Interviewer: The target is a TetR family transcriptional regulator, with this sequence: MVKDKNDVADKQSRILQAARAEFAEKGFDGARVDSIAERAQANKQLIYYYFVNKDQLFTRVLEEAYRDKRQQEAALDLDRFPANEAILQLVDFTWHYYLKNPEFIRLLNSENQLKARHLQGLDSPVELNRSWIDITQGLLERGWRENNVRRNIAAMQLNITISALGFFYLINQSTLSIIYQTDLGEQSALDEHLRVMKECVAAWIRP

The starting minibinder is: GNKERVLALIRLYKERVTKGEYTNEEVADVIRQALNVLGPEVAEDIEIIHEEFYPVKTEEQEKAMNLKILSFLEEELEAL

The predicted pose of the binder on its target:
């Protein structure tokens, strides 16, 4: 009974998926390797064997989460739009990515509470963001050539702003819903916020 | 050398696992050190042992699995 190489890679992937869920639900400190093992249907020793310890497992979860988002961004067919409209497609994509991947938001929030100590341990953390910067820089430059995007917007600030408009709403949704006495998780509220995000970015990038 | 050092470490942890005085992180580290000496082909045998013991639900099952892995690695190192 010898398992092939696909079965081994599949088990590591199941452990990473289970770890992502546990870390997103409980935060780094609250997550337990025992619970991850149970979710993944793997012995706890195997998790330590593949991933060394809880800190390195969390780091791998973070890296995979960034890589997934970057891969989906790279698959966007942005060349079929004018540059200003392509930037709004990034807003739309980012919002829907966050809605479909709430664990991503929770993982980032957890890591920021730890002062990014796991990202600081990486050899080249900038590589997690390279394709995103390249995409947005390329769109800004194309927009200048097409005369439909203003000059003097840094790609970093565009990326931060797009992310921030979605991230703040979703990470703070529970407290904001109480304070404004409105269910900000309701679909109509989510649709309204996307409209506002696009409006803000469209106004900012206007030549 | 590294072979003699890792063999000593394995023998120490076989004793500690028997007494329940270990963590899975510690045993995994010993396993990785043994693999650094033995090479990657024995990794498949370690994974087979994990599969044979799944699911580990009791301390006794965990000890048995860890002892089997450590004994396998000891035998492989001694054959070098």
């Amino acid at each position: 009974m010898v398992k092939d190489k696909n079965d081994v890679a599949d088990k590591q992937s199941r452990i990473l998926q289970a770890a992502r869920a546990e870390f997103a639900e409980k935060g780094f400190d609250g997550a337990r390797v025992d619970s991850i093992a149970e979710r993944a249907q793997a012995n706890k020793q195997l998790i330590y064997y593949y991933f060394v310890n809880k800190d390195q497992l969390f780091t791998r979860v973070l890296e995979e989460a960034y890589r997934d988002k970057r891969q989906q961004e790279a698959a966007l067919d942005l060349d079929r739009f004018p540059a200003n409209e392509a930037i709004l497609q990034l807003v739309d994509f980012t919002w829907h990515y966050y809605l479909k991947n709430p664990e991503f938001i929770r993982l980032l929030n957890s890591e920021n509470q730890l002062k990014a100590r796991h990202l600081q341990g990486l050899d080249s953390p900038v590589e997690l963001n390279r394709s995103w910067i390249d995409i947005t820089q390329g769109l800004l430059e194309r927009g200048w050539r097409e005369n439909n995007v203003r000059r003097n917007i840094a790609a970093m600030q565009l990326n931060i702003t797009i992310s921030a408009l979605g991230f703040f709403y979703l990470i703070n949704q529970s407290t904001l819903s109480i304070i404004y006495q409105t269910d900000l998780g309701e679909q109509s509220a989510l649709d309204e916020h996307l409209r506002v995000m696009k409006e803000c970015v469209a106004a900012w990038i206007r030549p | 050398g590294n072979k003699e050092r890792v063999l000593a470490l394995i023998r120490l942890y076989k004793e500690r696992v028997t007494k329940g005085e270990y963590t899975n992180e510690e045993v995994a580290d010993v396993i990785r050190q043994a693999l650094n000496v033995l090479g990657p082909e024995v990794a498949e045998d370690i994974e087979i042992i994990h599969e044979e013991f799944y699911p580990v639900k009791t301390e006794e099952q965990e000890k048995a699995m860890n002892l089997k892995i450590l004994s396998f690695l000891e035998e492989e190192l001694e054959a070098l």

Designer: All structures here are modelled, and every effect on binding is a prediction rather than a measurement.

Interviewer: The first variant puts leucine in place of Ala28, which sits on the binder's second helix against target Tyr48. What happens?

Designer: The swap is predicted to diminish binding. No reliable bound arrangement emerges, so the leucine's contacts are unknown. A plausible reading is that this helix lies too close to the target's aromatic ring to admit a larger side chain.

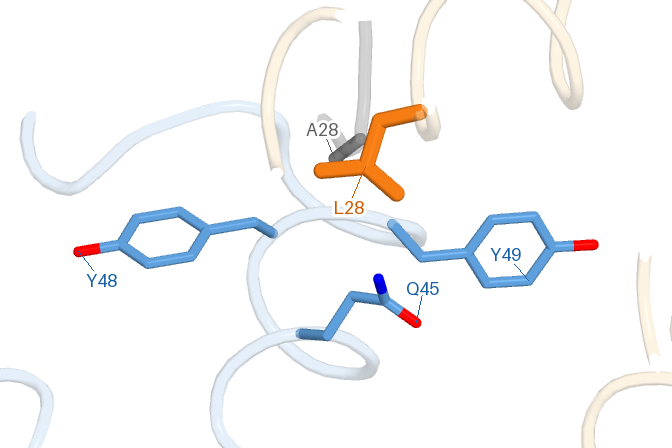
Leucine (orange) in place of binder Ala28 (gray), with target Gln45, Tyr48 and Tyr49 in blue. Each close-up shows one of several predicted models, with close polar atoms joined by dashes; the discussion ignores those that don't recur across predictions.

Interviewer: Binder Tyr54, in a loop, rests on target Gln41, Ala42 and Asn43. What about leucine in place of Tyr54?

Designer: Predicted binding diminishes, and the binder's position becomes uncertain. Leucine is hydrophobic, but it probably cannot reproduce the broad, flat face that tyrosine lays on this target loop.

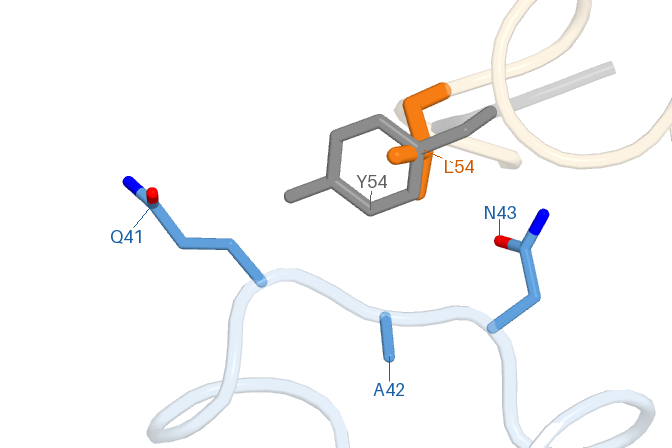
Leucine in place of binder Tyr54, with target Gln41, Ala42 and Asn43.

Interviewer: In the same binder loop, Val56 touches target Asn43 and hydrogen-bonds to it through its own backbone. How does isoleucine in place of Val56 fare?

Designer: Binding is expected to stay about level, so valine stays. Isoleucine still touches target Asn43, though the hydrogen bond drops out. The contacts don't explain why that loss costs so little.

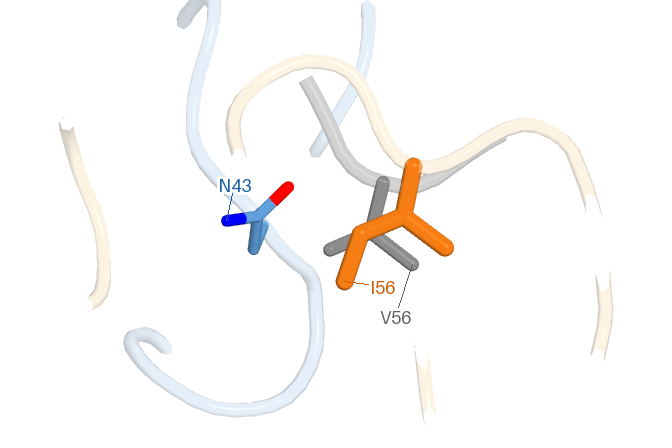
Isoleucine in place of binder Val56, beside target Asn43.

Interviewer: On the binder's third helix, Ala43 only grazes target Tyr49. What does leucine in place of Ala43 do?

Designer: It leaves predicted binding essentially unchanged and isn't kept. Leucine brushes target Val8 and Tyr50, while binder Ala28 gains contact with target Tyr49. Position 43 seems too peripheral for the added bulk to matter.

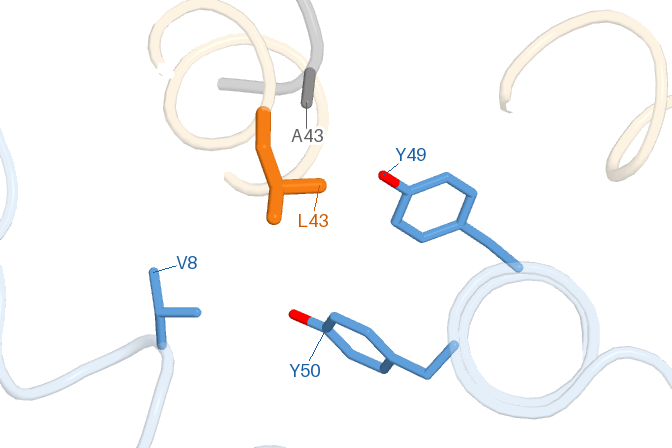
Leucine in place of binder Ala43, with target Val8, Tyr49 and Tyr50.

Interviewer: Back at the binder alanine facing target Tyr48, what about threonine in place of Ala28?

Designer: That is predicted to diminish binding, with no dependable placement of the binder. Threonine is smaller and more polar than leucine, yet both exceed alanine in size, which suggests crowding.

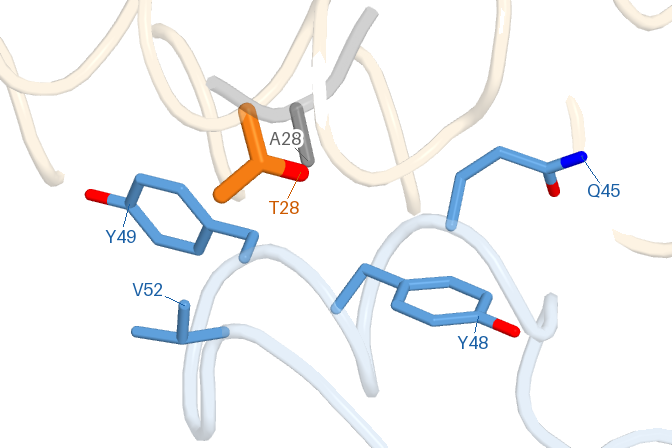
Threonine in place of binder Ala28, with target Gln45, Tyr48, Tyr49 and Val52.

Interviewer: Binder Arg32, on the second helix, hydrogen-bonds to the backbone of target Tyr48 and leans on target Val52. And with isoleucine in place of Arg32?

Designer: Modelled binding diminishes, and the complex is too uncertain to read. Isoleucine's side chain is shorter and cannot donate a hydrogen bond, so it presumably forfeits the link to the target's backbone.

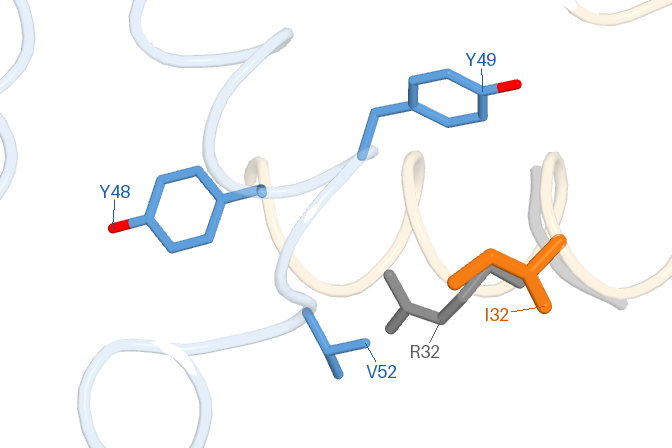
Isoleucine in place of binder Arg32, with target Tyr48, Tyr49 and Val52.

Interviewer: Glu62, on the binder's fourth helix, just reaches target Lys44. What follows from arginine in place of Glu62?

Designer: The charge reversal is expected to diminish binding. There is no trustworthy arrangement to inspect, but a positive side chain near that lysine could turn mild attraction into repulsion.

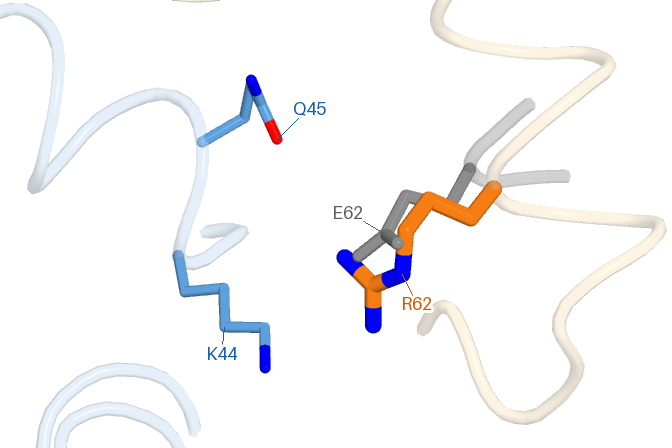
Arginine in place of binder Glu62, with target Lys44 and Gln45.

Interviewer: Binder Glu47, on the third helix, contacts target Val8 and Tyr50 and hydrogen-bonds to that tyrosine. What about leucine in place of Glu47?

Designer: This swap is predicted to boost binding, and the variant becomes the parent sequence, on which further swaps are made. Leucine nestles among target Asp7, Val8, Lys11 and Leu46. Binder Ala28 gains contact with target Tyr49, and binder Glu44 hydrogen-bonds to the backbone of target Lys5, though binder Glu51 loses its salt bridge to target Lys3. The valine, leucine and lysine's carbon chain likely form a patch that suits a nonpolar partner better than a charge.

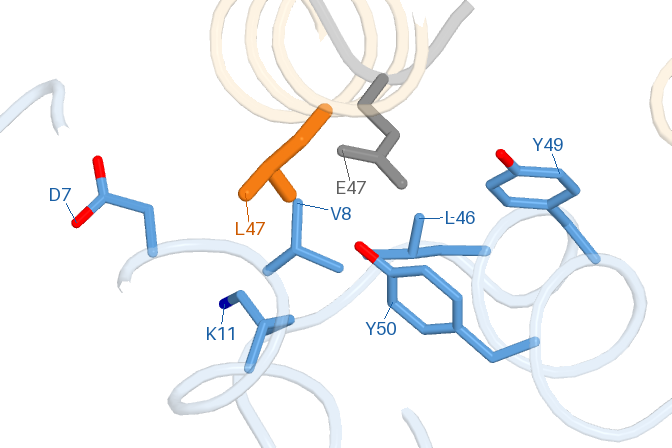
Leucine in place of binder Glu47, with target Asp7, Val8, Lys11, Leu46, Tyr49 and Tyr50.

Interviewer: Further along that helix, binder His50 lies against target Gln45 and Leu46, its backbone hydrogen-bonded to target Asn43. What does isoleucine in place of His50 change?

Designer: Predicted binding hardly moves, so the parent sequence keeps histidine. Isoleucine retains the backbone bond and touches target Asn43 and Leu46, while contacts elsewhere are both gained and lost. A bond made through the backbone may explain the tolerance for a different side chain.

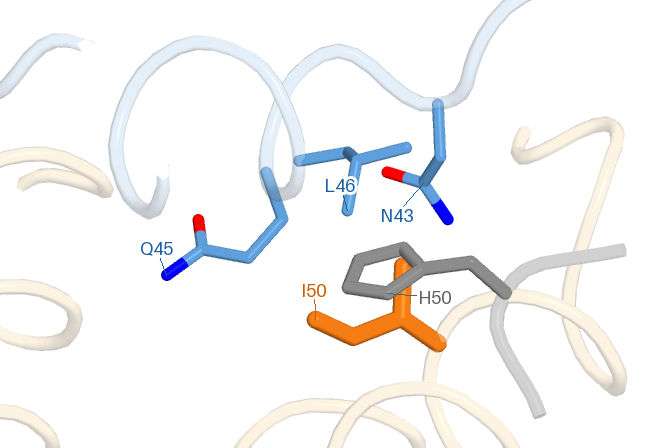
Isoleucine in place of binder His50, with target Asn43, Gln45 and Leu46.

Interviewer: Consider asparagine in place of Tyr54, the binder residue covering target Gln41, Ala42 and Asn43. How does it compare?

Designer: It is predicted to diminish binding sharply, and no convincing complex forms in the model. A short polar amide probably leaves bare much of the surface the ring covers.

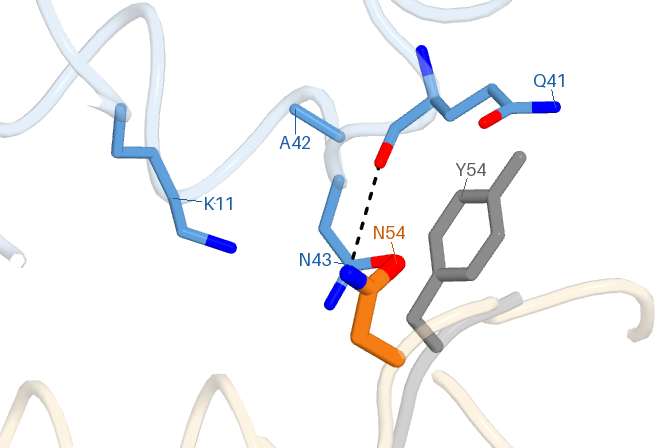
Asparagine in place of binder Tyr54, with target Lys11, Gln41, Ala42 and Asn43.

Interviewer: And tryptophan in place of Tyr54, against that same target loop?

Designer: Computed binding diminishes greatly. Tryptophan touches the same target residues and adds a hydrogen bond to the backbone of Gln41, while binder Ile46 loses contact with target Tyr49. Those contacts don't account for so large a drop, though the bigger ring may disturb how the binder sits.

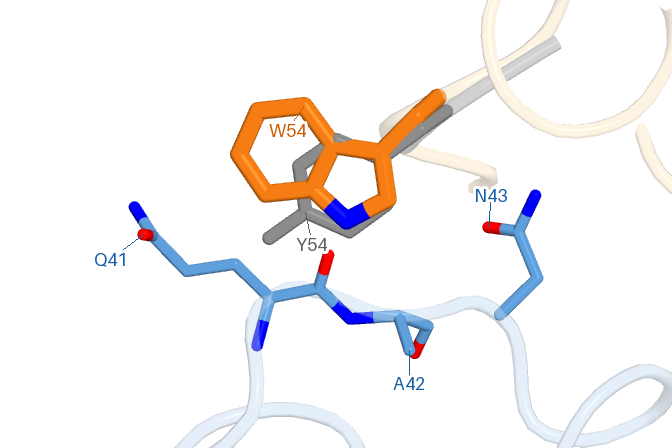
Tryptophan in place of binder Tyr54, with target Gln41, Ala42 and Asn43.

Interviewer: Binder Glu44, on the third helix, meets target Asp4, Lys5 and Val8 and hydrogen-bonds to the lysine's backbone. What happens with valine in place of Glu44?

Designer: A boost in binding is predicted, so valine joins Leu47 in the parent sequence. It rests on target Asp4, and binder Leu47 and Glu51 now reach target Val2, although binder Asn66 loses its hydrogen bond to target Gln45. Removing a negative charge beside the target's aspartate may outweigh the lost bonds.

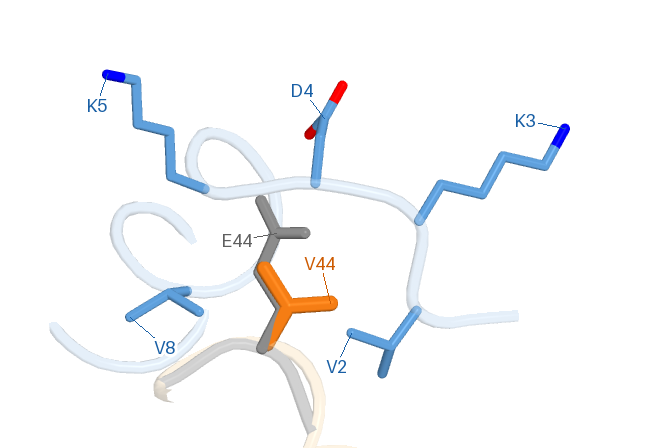
Valine in place of binder Glu44, with target Val2, Lys3, Asp4, Lys5 and Val8.

Interviewer: What about arginine in place of Tyr54, where the binder's ring spans target Gln41 through Asn43?

Designer: Binding is expected to diminish steeply, and the binder cannot be placed with confidence. Arginine has a flat tip, but its flexibility and charge likely make it a poor substitute for the ring.

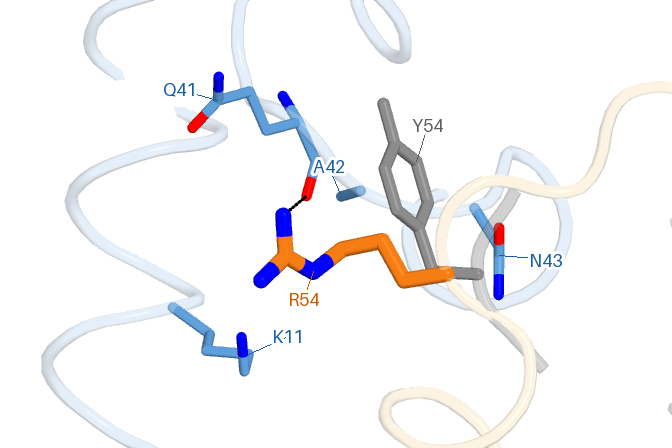
Arginine in place of binder Tyr54, with target Lys11, Gln41, Ala42 and Asn43.

Interviewer: Binder Val44 now sits against target Asp4. How does aspartate in place of Val44 do?

Designer: It greatly diminishes predicted binding, so valine remains. Aspartate only skims target Asp4, Lys5 and Val8, and binder Leu47 and Glu51 lose touch with target Val2. Both acidic residues fare worse than valine here, consistent with repulsion from target Asp4.

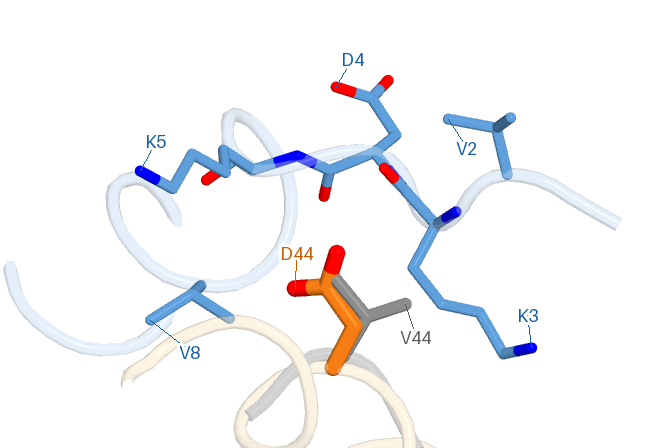
Aspartate in place of binder Val44, with target Val2, Lys3, Asp4, Lys5 and Val8.

Interviewer: In the parent sequence, binder Arg32 hydrogen-bonds to the backbones of target Tyr48 and Tyr49 and lies against target Tyr49 and Val52. What about leucine in place of Arg32?

Designer: That variant is predicted to diminish binding severely, with no credible bound position. Like isoleucine, leucine offers only hydrocarbon, suggesting that this site depends on arginine's reach and hydrogen-bond donors.

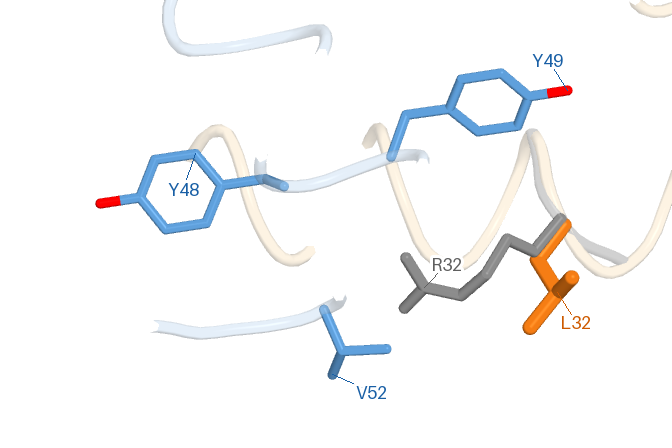
Leucine in place of binder Arg32, overlaid on the parent sequence's pose, with target Tyr48, Tyr49 and Val52.

Interviewer: Binder Ala28 currently touches both target Tyr48 and Tyr49. What does glycine in place of Ala28 do?

Designer: It boosts predicted binding and enters the parent sequence. Glycine makes only faint contact with those tyrosines, while binder Glu25 loses target Tyr48 and binder Glu51 loses target Val2, so added contact isn't the explanation. Glycine usually costs a helix some stability, but given the leucine and threonine results, relief of crowding is a reasonable inference.

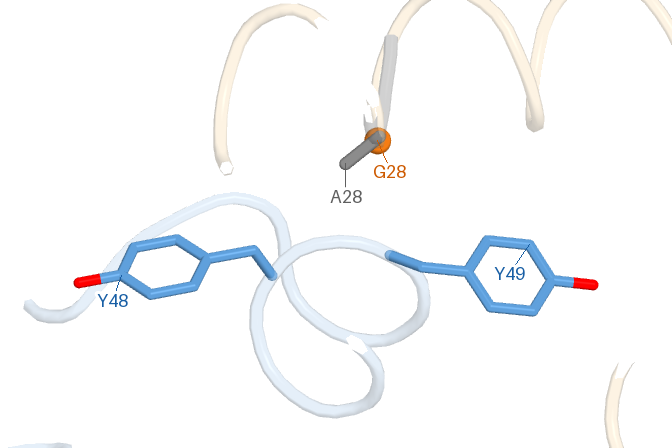
Glycine in place of binder Ala28, with target Tyr48 and Tyr49.

Interviewer: Binder Tyr54 still covers target Gln41, Ala42 and Asn43. What happens with valine in place of Tyr54?

Designer: Modelled binding diminishes by a wide margin. Valine scarcely reaches target Gln41 and Asn43. Binder His50 shifts from target Gln45 toward Ala42 and Asn43, trading its own backbone's hydrogen bond for one to the backbone of Asn43, and binder Glu62 loses a hydrogen bond to target Gln45. Valine seems too small to fill the tyrosine's space.

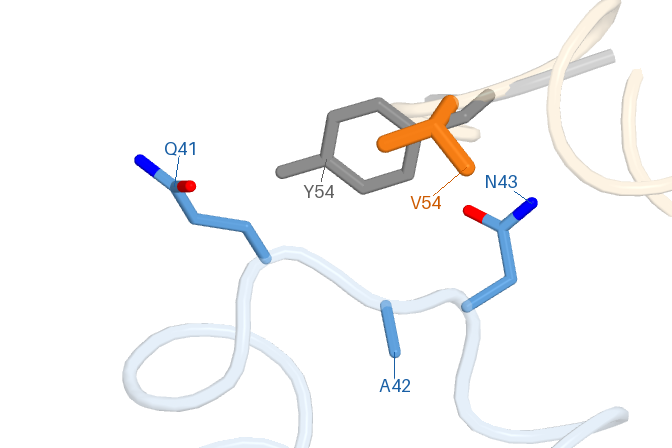
Valine in place of binder Tyr54, with target Gln41, Ala42 and Asn43.

Interviewer: Ile31, on the binder's second helix, presses on target Tyr49. What about leucine in place of Ile31?

Designer: Predicted binding is much the same, and isoleucine stays. Leucine keeps the contact, although binder Leu35 loses target Tyr49 and binder Asn24 loses target Gln45. Either isomer appears to supply adequate nonpolar surface.

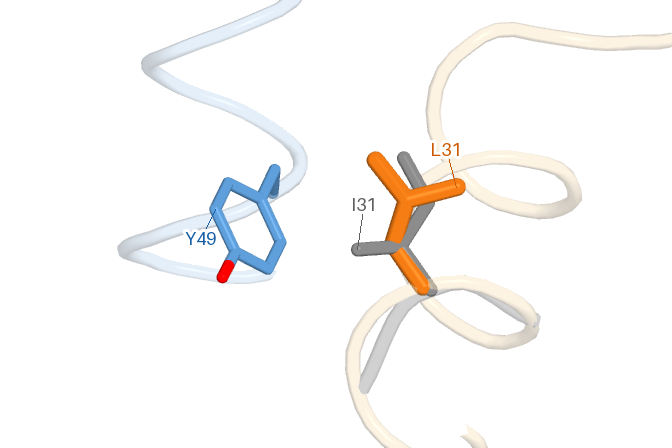
Leucine in place of binder Ile31, beside target Tyr49.

Interviewer: Which design comes out best overall?

Designer: The one with glycine in place of Ala28, valine in place of Glu44 and leucine in place of Glu47. Together these swaps are predicted to boost binding greatly over the start, and the interface is modelled with confidence.

Its sequence is: GNKERVLALIRLYKERVTKGEYTNEEVGDVIRQALNVLGPEVAVDILIIHEEFYPVKTEEQEKAMNLKILSFLEEELEAL

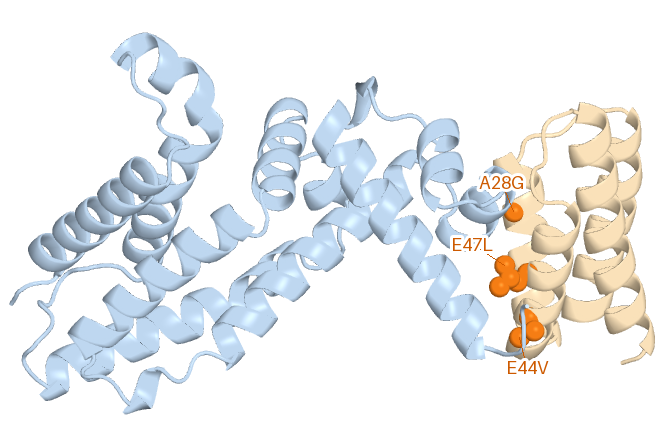
The whole final complex, with the target pale blue, the binder pale orange and the side chains that differ from the start as orange spheres.

Interviewer: So what does this target want from a binder?

Designer: The predictions favor two anchors: tyrosine at binder position 54, lying across target Gln41 to Asn43, and arginine at binder position 32, hydrogen-bonding to the backbones of target Tyr48 and Tyr49. They also favor minimal bulk at binder position 28, with glycine ahead of alanine. On the third helix, they prefer nonpolar side chains: leucine at 47 against target Val8 and Leu46, and valine at 44 beside target Asp4. Binder positions 31, 43, 50 and 56 each accept the aliphatic swap tried, without a clear gain.

For predicted binding, the things to avoid on the binder are side chains larger than alanine at 28, aliphatic replacements at 32, acids at 44, glutamate at 47 and arginine at 62. Tyr54 is best left alone, since even another aromatic residue is predicted to diminish binding greatly.